Interviewer: The target is an archaeal lipoate–protein ligase, or possibly one domain of it: MVNTKVELHNGSIISVQFTGDFFLHPEELIETIESSLIGKRLGDDDLAQTIDHVLQGHNAQLIGASAQDFARVIMEASQ

The starting binder is: GRVIRVRLDVPVKRPLGPVAYPGDNPNVRSKLETVLNEDGSVEAYAYVYIDDDEPEARISDDEVERIVDRAVEKFKEYIRLMNALQ

Designer: All structures and outcomes here are computed predictions, untested by experiment.

Interviewer: The binder's Val19 and Phe75 both rest against target Phe23. Does Val19→Ile + Phe75→Asn tend to improve or spoil predicted binding?

Designer: It spoils it badly, and the model finds no reliable binding arrangement. Polar asparagine probably covers Phe23 poorly, though isoleucine may share the blame.

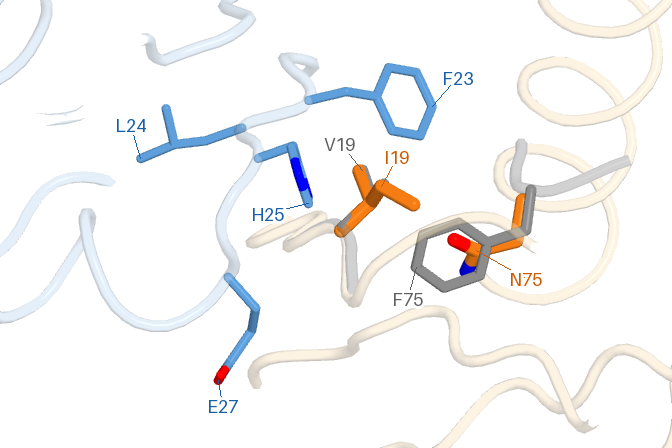
Val19→Ile + Phe75→Asn near target Phe23, with old side chains gray, new ones orange and target residues blue. Dashes in these pictures mark polar contacts in a single prediction; some don't hold up in repeat predictions, and the text doesn't count them.

Interviewer: Hypothetically, would Val19→Tyr + Pro22→Asn make the binder worse or better? Val19 meets target Phe23, and Pro22 meets target Thr19 and Phe22.

Designer: Far worse in the prediction, with no dependable placement. Tyrosine may be too bulky for valine's space.

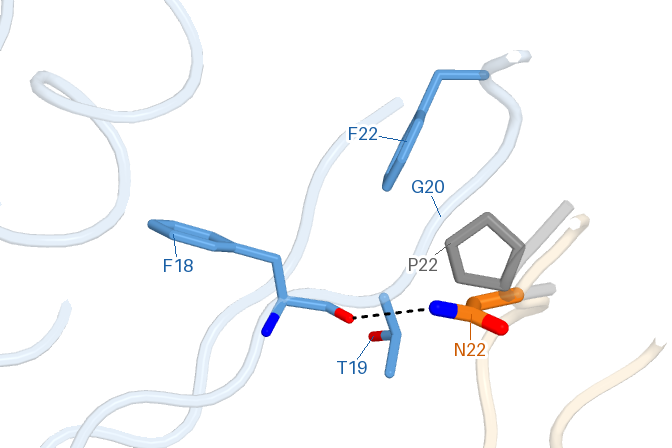
Pro22→Asn near target Thr19, Gly20 and Phe22.

Interviewer: Lys74 and Tyr78, on the binder's helix, flank target Phe23. Tyr78 also touches target Ile63 and hydrogen-bonds to Gln61. Would Lys74→Asn + Tyr78→Trp be an improvement?

Designer: No, a large predicted setback, leaving the complex uncertain. Asparagine lacks lysine's long carbon chain and tryptophan reshapes the aromatic contact, so either could disturb the fit.

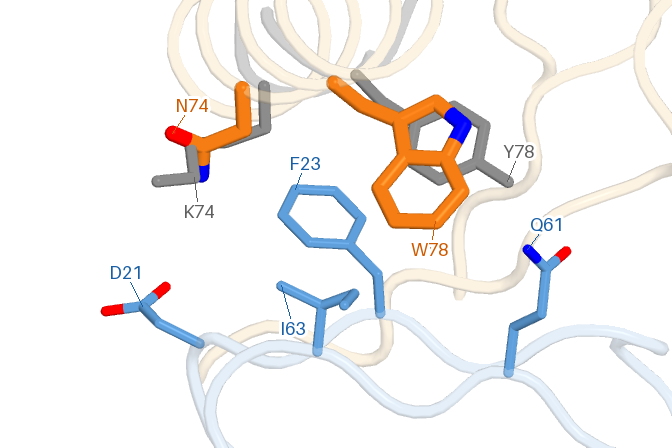
Lys74→Asn + Tyr78→Trp around target Phe23, Gln61 and Ile63.

Interviewer: Does Gly17→Pro + Ser30→Ala + Asp51→Asn do anything? Gly17 grazes target His25, and the others make no lasting contact.

Designer: Yes, it weakens predicted binding. Pro17 settles against His25, but the binder loses hydrogen bonds from Pro18 to target Glu27 and Tyr78 to target Gln61. A stiffer loop may shift the neighboring strand.

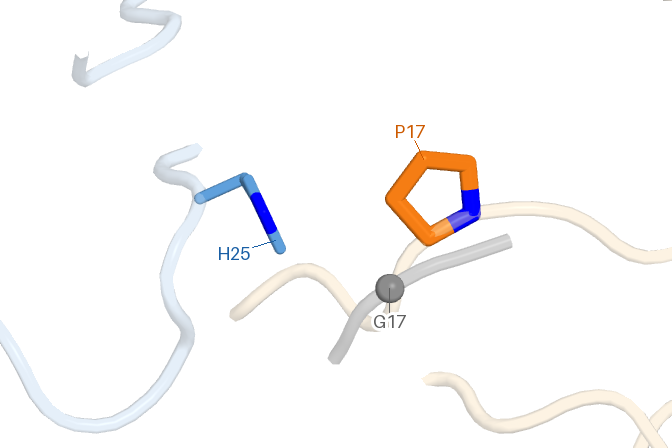
Gly17→Pro beside target His25.

Interviewer: The backbone of loop residue Pro26 hydrogen-bonds to target Gln17, while Tyr78 meets target Phe23, Ile63 and Gln61. Does Pro26→Leu + Tyr78→Gln help or hurt?

Designer: It hurts greatly in the model, which cannot place the binder with confidence. Losing proline's rigidity or tyrosine's ring could explain that.

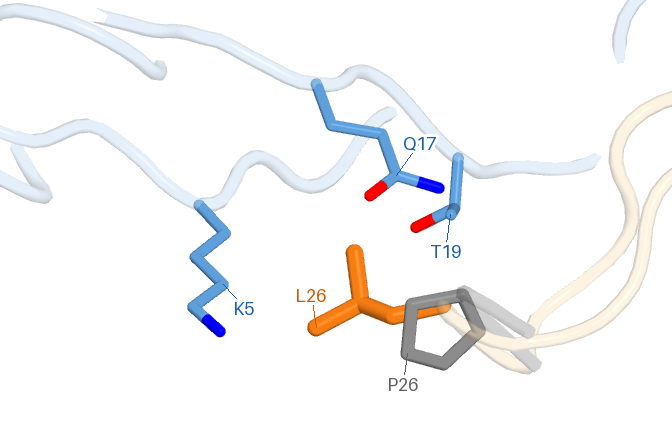
Pro26→Leu near target Lys5, Gln17 and Thr19.

Interviewer: Loop residue Pro22 lies against target Thr19 and Phe22, and strand residue Lys31 against target Glu27. Does Pro22→Gly + Lys31→Arg improve or spoil things?

Designer: It greatly improves predicted binding and becomes the current lead. Gly22 makes a backbone hydrogen bond with target Phe22, plausibly because it has the NH that proline lacks. Arg31 keeps the Glu27 contact and adds a salt bridge to target Glu31. Either could drive the gain, which comes even as Tyr78 lets go of target Gln61 and Ile63.

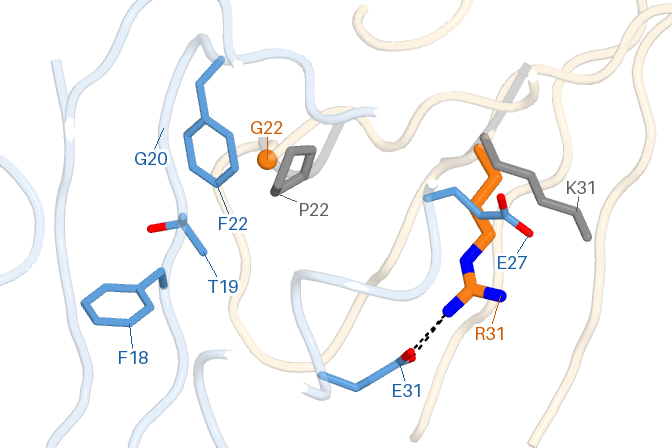
Pro22→Gly + Lys31→Arg with target Phe22, Glu27 and Glu31.

Interviewer: Would Pro18→Ala + Gly22→His be worse or better? Pro18 touches target Glu27 and bonds through its backbone to His25, while Gly22 bonds to target Phe22.

Designer: Much worse, as modelled. His22 keeps that bond and reaches target Ile30, but Ala18 loses Glu27, and the binder's Arg29 and Arg31 lose their salt bridges. The added bulk may displace them.

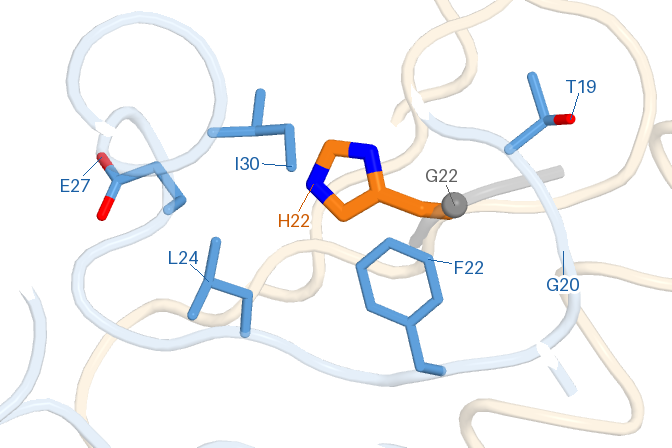
Gly22→His near target Phe22 and Ile30.

Interviewer: Strand residue Ala20 pairs its backbone with target Leu24 and touches Glu27. Would swapping the current lead for Ala20→Thr be an improvement?

Designer: Yes, a predicted improvement, so it carries forward. Threonine keeps both contacts and hydrogen-bonds to the backbone of Glu27, while binder Lys74 gains a salt bridge to target Asp21. Threonine suits strands, and its hydroxyl probably helps secure this one.

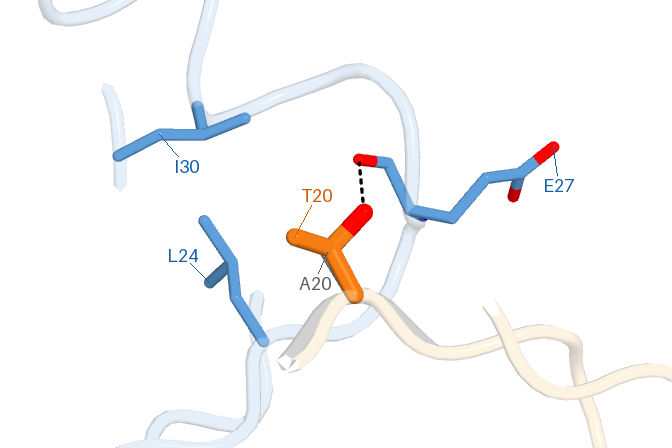
Ala20→Thr beside target Leu24, Glu27 and Ile30.

Interviewer: Does Val19→Ile + Asn25→Asp + Pro26→Arg affect binding? Val19 meets target Phe23, Asn25 skims target Thr19, and Pro26 now lies against target Gln17 and Thr19.

Designer: Yes, it sharply weakens predicted binding. Yet Ile19 touches more of the target, and Arg26 forms a salt bridge with target Glu34. The contacts don't explain the drop, though the loop may need proline's stiffness.

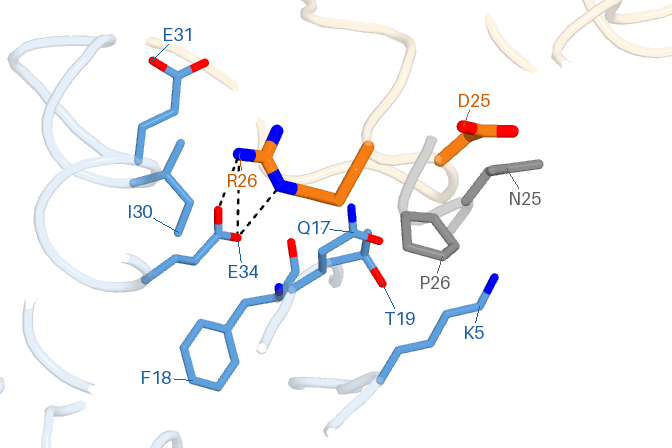
Asn25→Asp + Pro26→Arg near target Gln17, Thr19 and Glu34.

Interviewer: Asp24 only brushes target Thr19, and Tyr78 rests on target Phe23. Does Asp24→Asn + Tyr78→Phe help or hurt?

Designer: It hurts, according to the model. The contacts stay the same, so they leave open whether the lost charge or the lost hydroxyl matters.

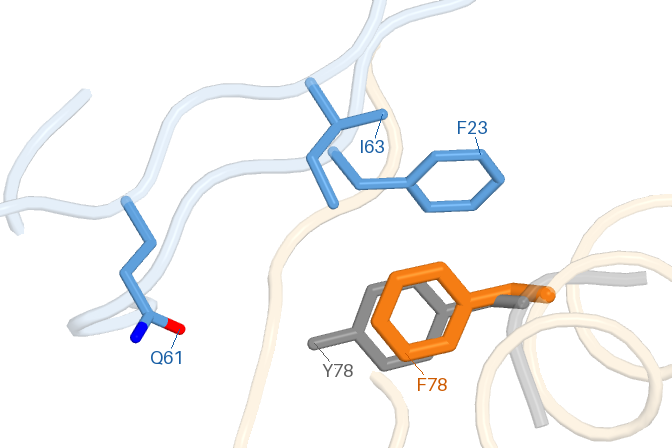
Tyr78→Phe near target Phe23, Gln61 and Ile63.

Interviewer: Does Pro18→Ala + Gly22→Met + Arg29→Tyr improve or spoil binding? Pro18 meets target His25 and Glu27, and Gly22 target Phe22. Strand residue Arg29 touches target Ile30, bonds to the Phe18 backbone and pairs with Glu34.

Designer: It spoils predicted binding severely. Met22 reaches Ile30, but Tyr29 holds nothing steadily and Ala18 loses Glu27. Methionine probably cannot replace arginine's polar links.

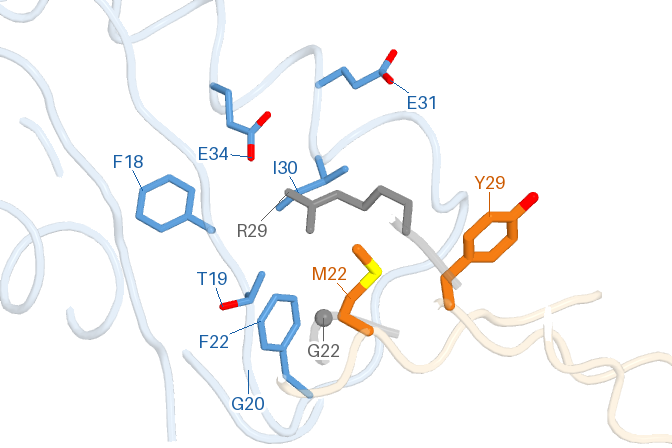
Gly22→Met + Arg29→Tyr near target Phe22, Ile30 and Glu34.

Interviewer: Would Asp24→Leu + Arg29→Lys be worse or better? Asp24 grazes target Thr19, and Arg29 holds target Phe18, Ile30 and Glu34.

Designer: Far worse, by the prediction. Lys29 abandons those partners for target Glu31, and Leu24 adds no contact. Lysine may not reproduce arginine's hydrogen bonding, or the loop may need aspartate.

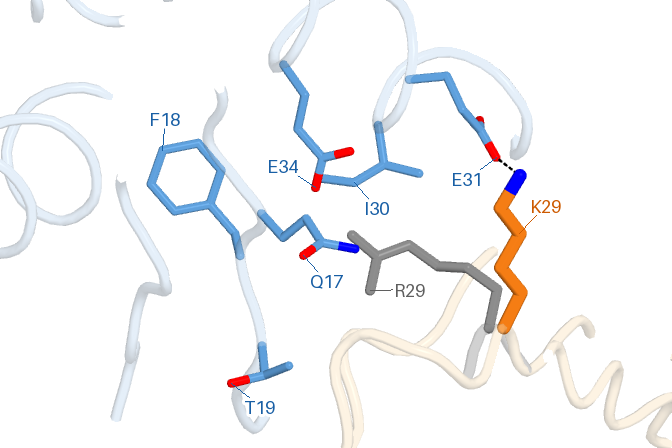
Arg29→Lys near target Phe18, Glu31 and Glu34.

Interviewer: Arg14 has no stable target contact, Pro18 meets target His25 and Glu27, and Thr20 bonds to target Leu24 and Glu27. Would Arg14→Glu + Pro18→Arg + Thr20→His improve on the current lead?

Designer: Yes, it is predicted to, and it takes over. Arg18 makes a backbone bond with target Glu27 and a salt bridge with Glu28. His20 keeps the Leu24 pairing and nestles against target Phe22, Glu27 and Ile30. Glu14 stays unengaged, while Arg29 loosens its grip and Arg31 loses its salt bridge. Charge pairing and fuller packing probably outweigh those losses, though the credit can't be divided.

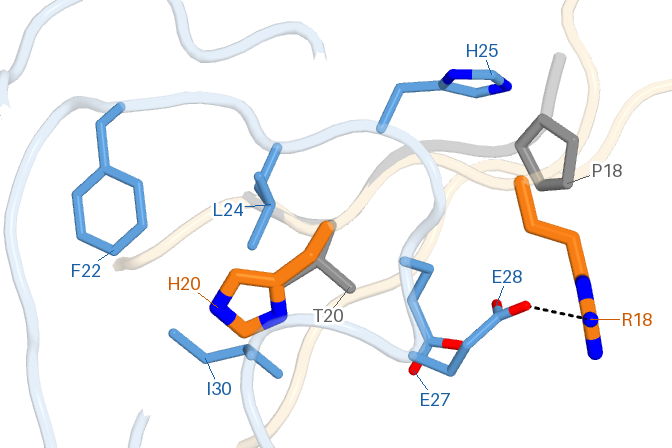
Pro18→Arg + Thr20→His with target Phe22, Glu27, Glu28 and Ile30.

Interviewer: Does Gly17→Leu + Gly22→Thr + Arg29→His change anything? Gly17 skims target His25, Gly22 bonds to target Phe22, and Arg29 now just brushes target Glu31.

Designer: Yes, predicted binding falls steeply. Thr22 trades the Phe22 bond for contacts with target Thr19 and Gly20, Leu17 gains nothing, and His29 is unengaged. These loops may need backbone shapes that glycine adopts most easily.

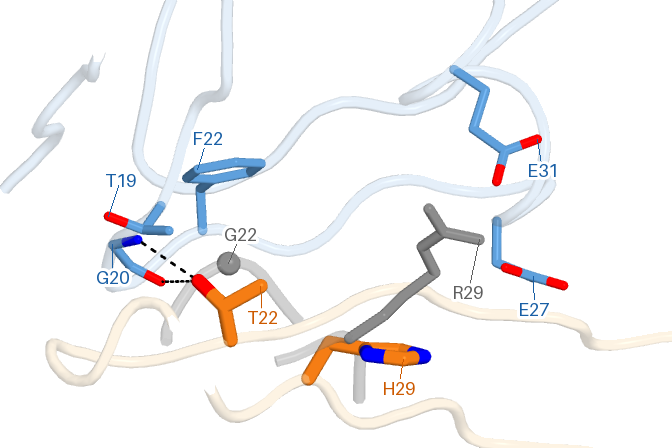
Gly22→Thr + Arg29→His near target Thr19, Gly20, Phe22 and Glu31.

Interviewer: Does Tyr21→Phe + Pro26→Glu + Tyr78→Trp help or hurt? Both tyrosines touch target Phe23, with Tyr21 hydrogen-bonding to target Asp21 and Tyr78 again to target Gln61. Pro26 meets target Lys5, Gln17 and Thr19.

Designer: It hurts predicted binding heavily. The new rings still touch Phe23, but both hydrogen bonds disappear, and Glu26 loses Thr19. That suggests the hydroxyls contribute, without isolating them.

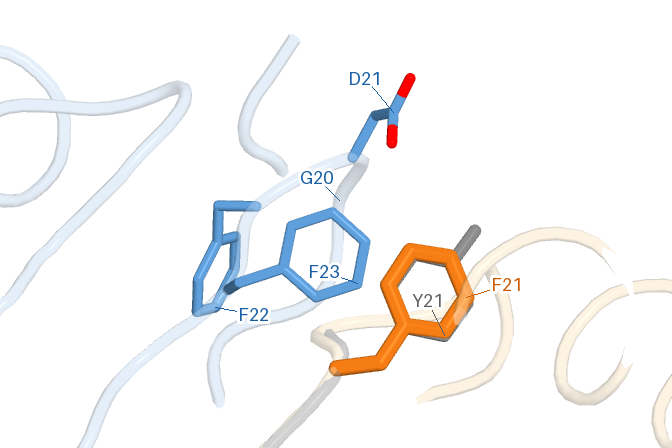
Tyr21→Phe beside target Asp21 and Phe23.

Interviewer: Arg18 holds target Glu27 and Glu28, Tyr21 meets target Asp21 and Phe23, and Arg29 grazes target Glu31. Does Arg18→Tyr + Tyr21→Glu + Arg29→Ile improve or spoil binding?

Designer: It spoils it badly in the model, with no trustworthy complex. Removing positive charges and placing glutamate near Asp21 probably clashes with this acidic surface.

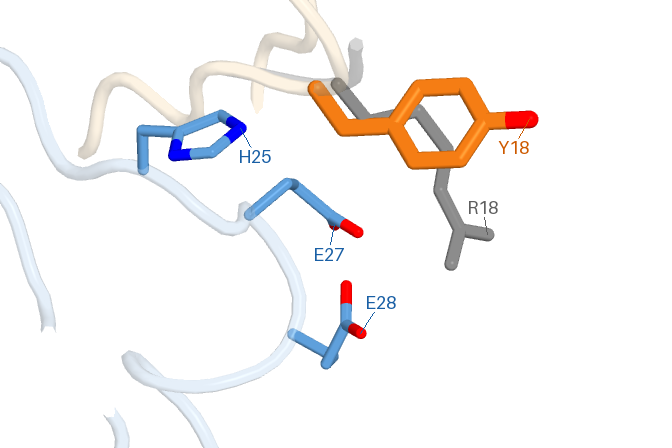
Arg18→Tyr, overlaid on the current lead's pose, near target His25, Glu27 and Glu28.

Interviewer: Lys74, Phe75 and Tyr78 all contact target Phe23, and Tyr78 also reaches Gln61 and Ile63. Would Lys74→Asp + Phe75→Trp + Tyr78→Phe be worse or better?

Designer: The prediction is far worse, and the binder's position becomes uncertain. Aspartate may repel target Asp21, and tryptophan may crowd Phe23.

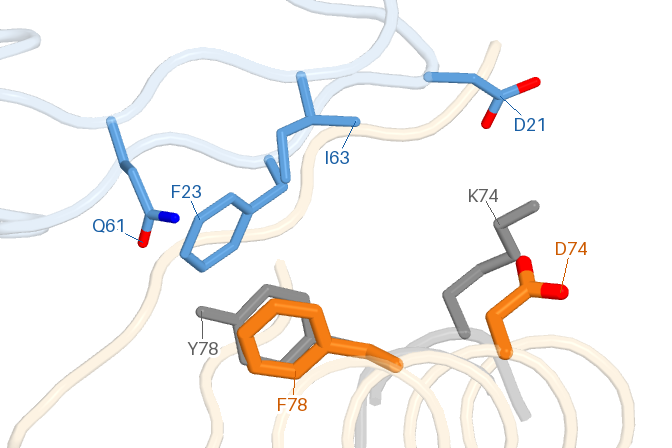
Lys74→Asp + Tyr78→Phe near target Asp21, Phe23 and Gln61.

Interviewer: Leu16 brushes target His25, and Arg29 brushes target Glu31. Would Leu16→Gly + Arg29→Trp be an improvement?

Designer: No, a large predicted setback. Gly16 gains a backbone bond to His25, but Trp29 finds no partner and Arg18 loses its salt bridge to target Glu28. A looser loop or the missing positive charge could be responsible.

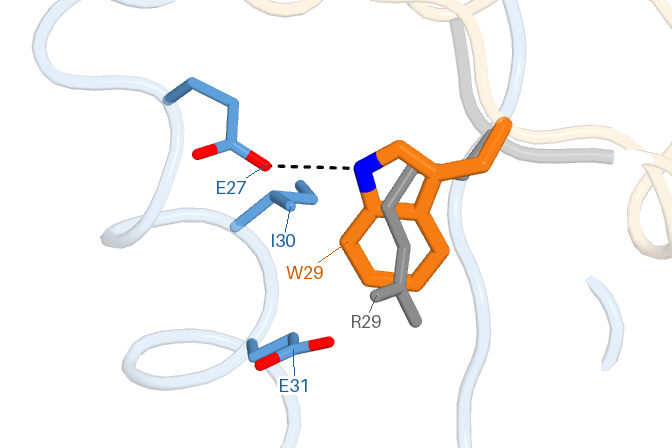
Arg29→Trp near target Glu27, Ile30 and Glu31.

Interviewer: Which design comes out best?

Designer: The one carrying Arg14→Glu + Pro18→Arg + Ala20→His + Pro22→Gly + Lys31→Arg. It is predicted to bind far better than the start, with a confidently modelled interface: GRVIRVRLDVPVKEPLGRVHYGGDNPNVRSRLETVLNEDGSVEAYAYVYIDDDEPEARISDDEVERIVDRAVEKFKEYIRLMNALQ

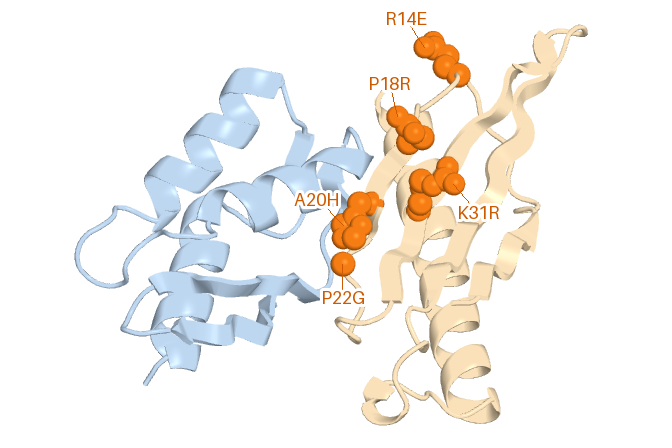
The final complex, with the target pale blue, the binder pale orange and side chains that differ from the start as orange spheres.

Interviewer: What does this target want from a binder?

Designer: The predictions favor a strand and loop, binder positions 18 to 23, that make backbone hydrogen bonds with target Gly20, Phe22, Leu24 and Glu27. They favor glycine at binder position 22, and at 20 either threonine for hydrogen bonding or, in the best design, histidine for packing. Binder Pro26 fits against target Lys5, Gln17 and Thr19.

Target Phe23 wants nonpolar cover, supplied by the binder's Val19, Tyr21, Phe75, Tyr78 and the carbon chain of Lys74. The tyrosine hydroxyls reach target Asp21 and Gln61. The acidic surroundings suit arginine, with binder Arg18 at target Glu28, Arg31 at Glu27 and Arg70 at Asp21.

The predictions argue against acidic or short polar side chains around target Phe23, bulk at binder position 22, and replacing the binder's Pro26, Arg29 or Tyr78. Those warnings come from combined mutations, so each is tentative, and extra contacts alone do not ensure better predicted binding.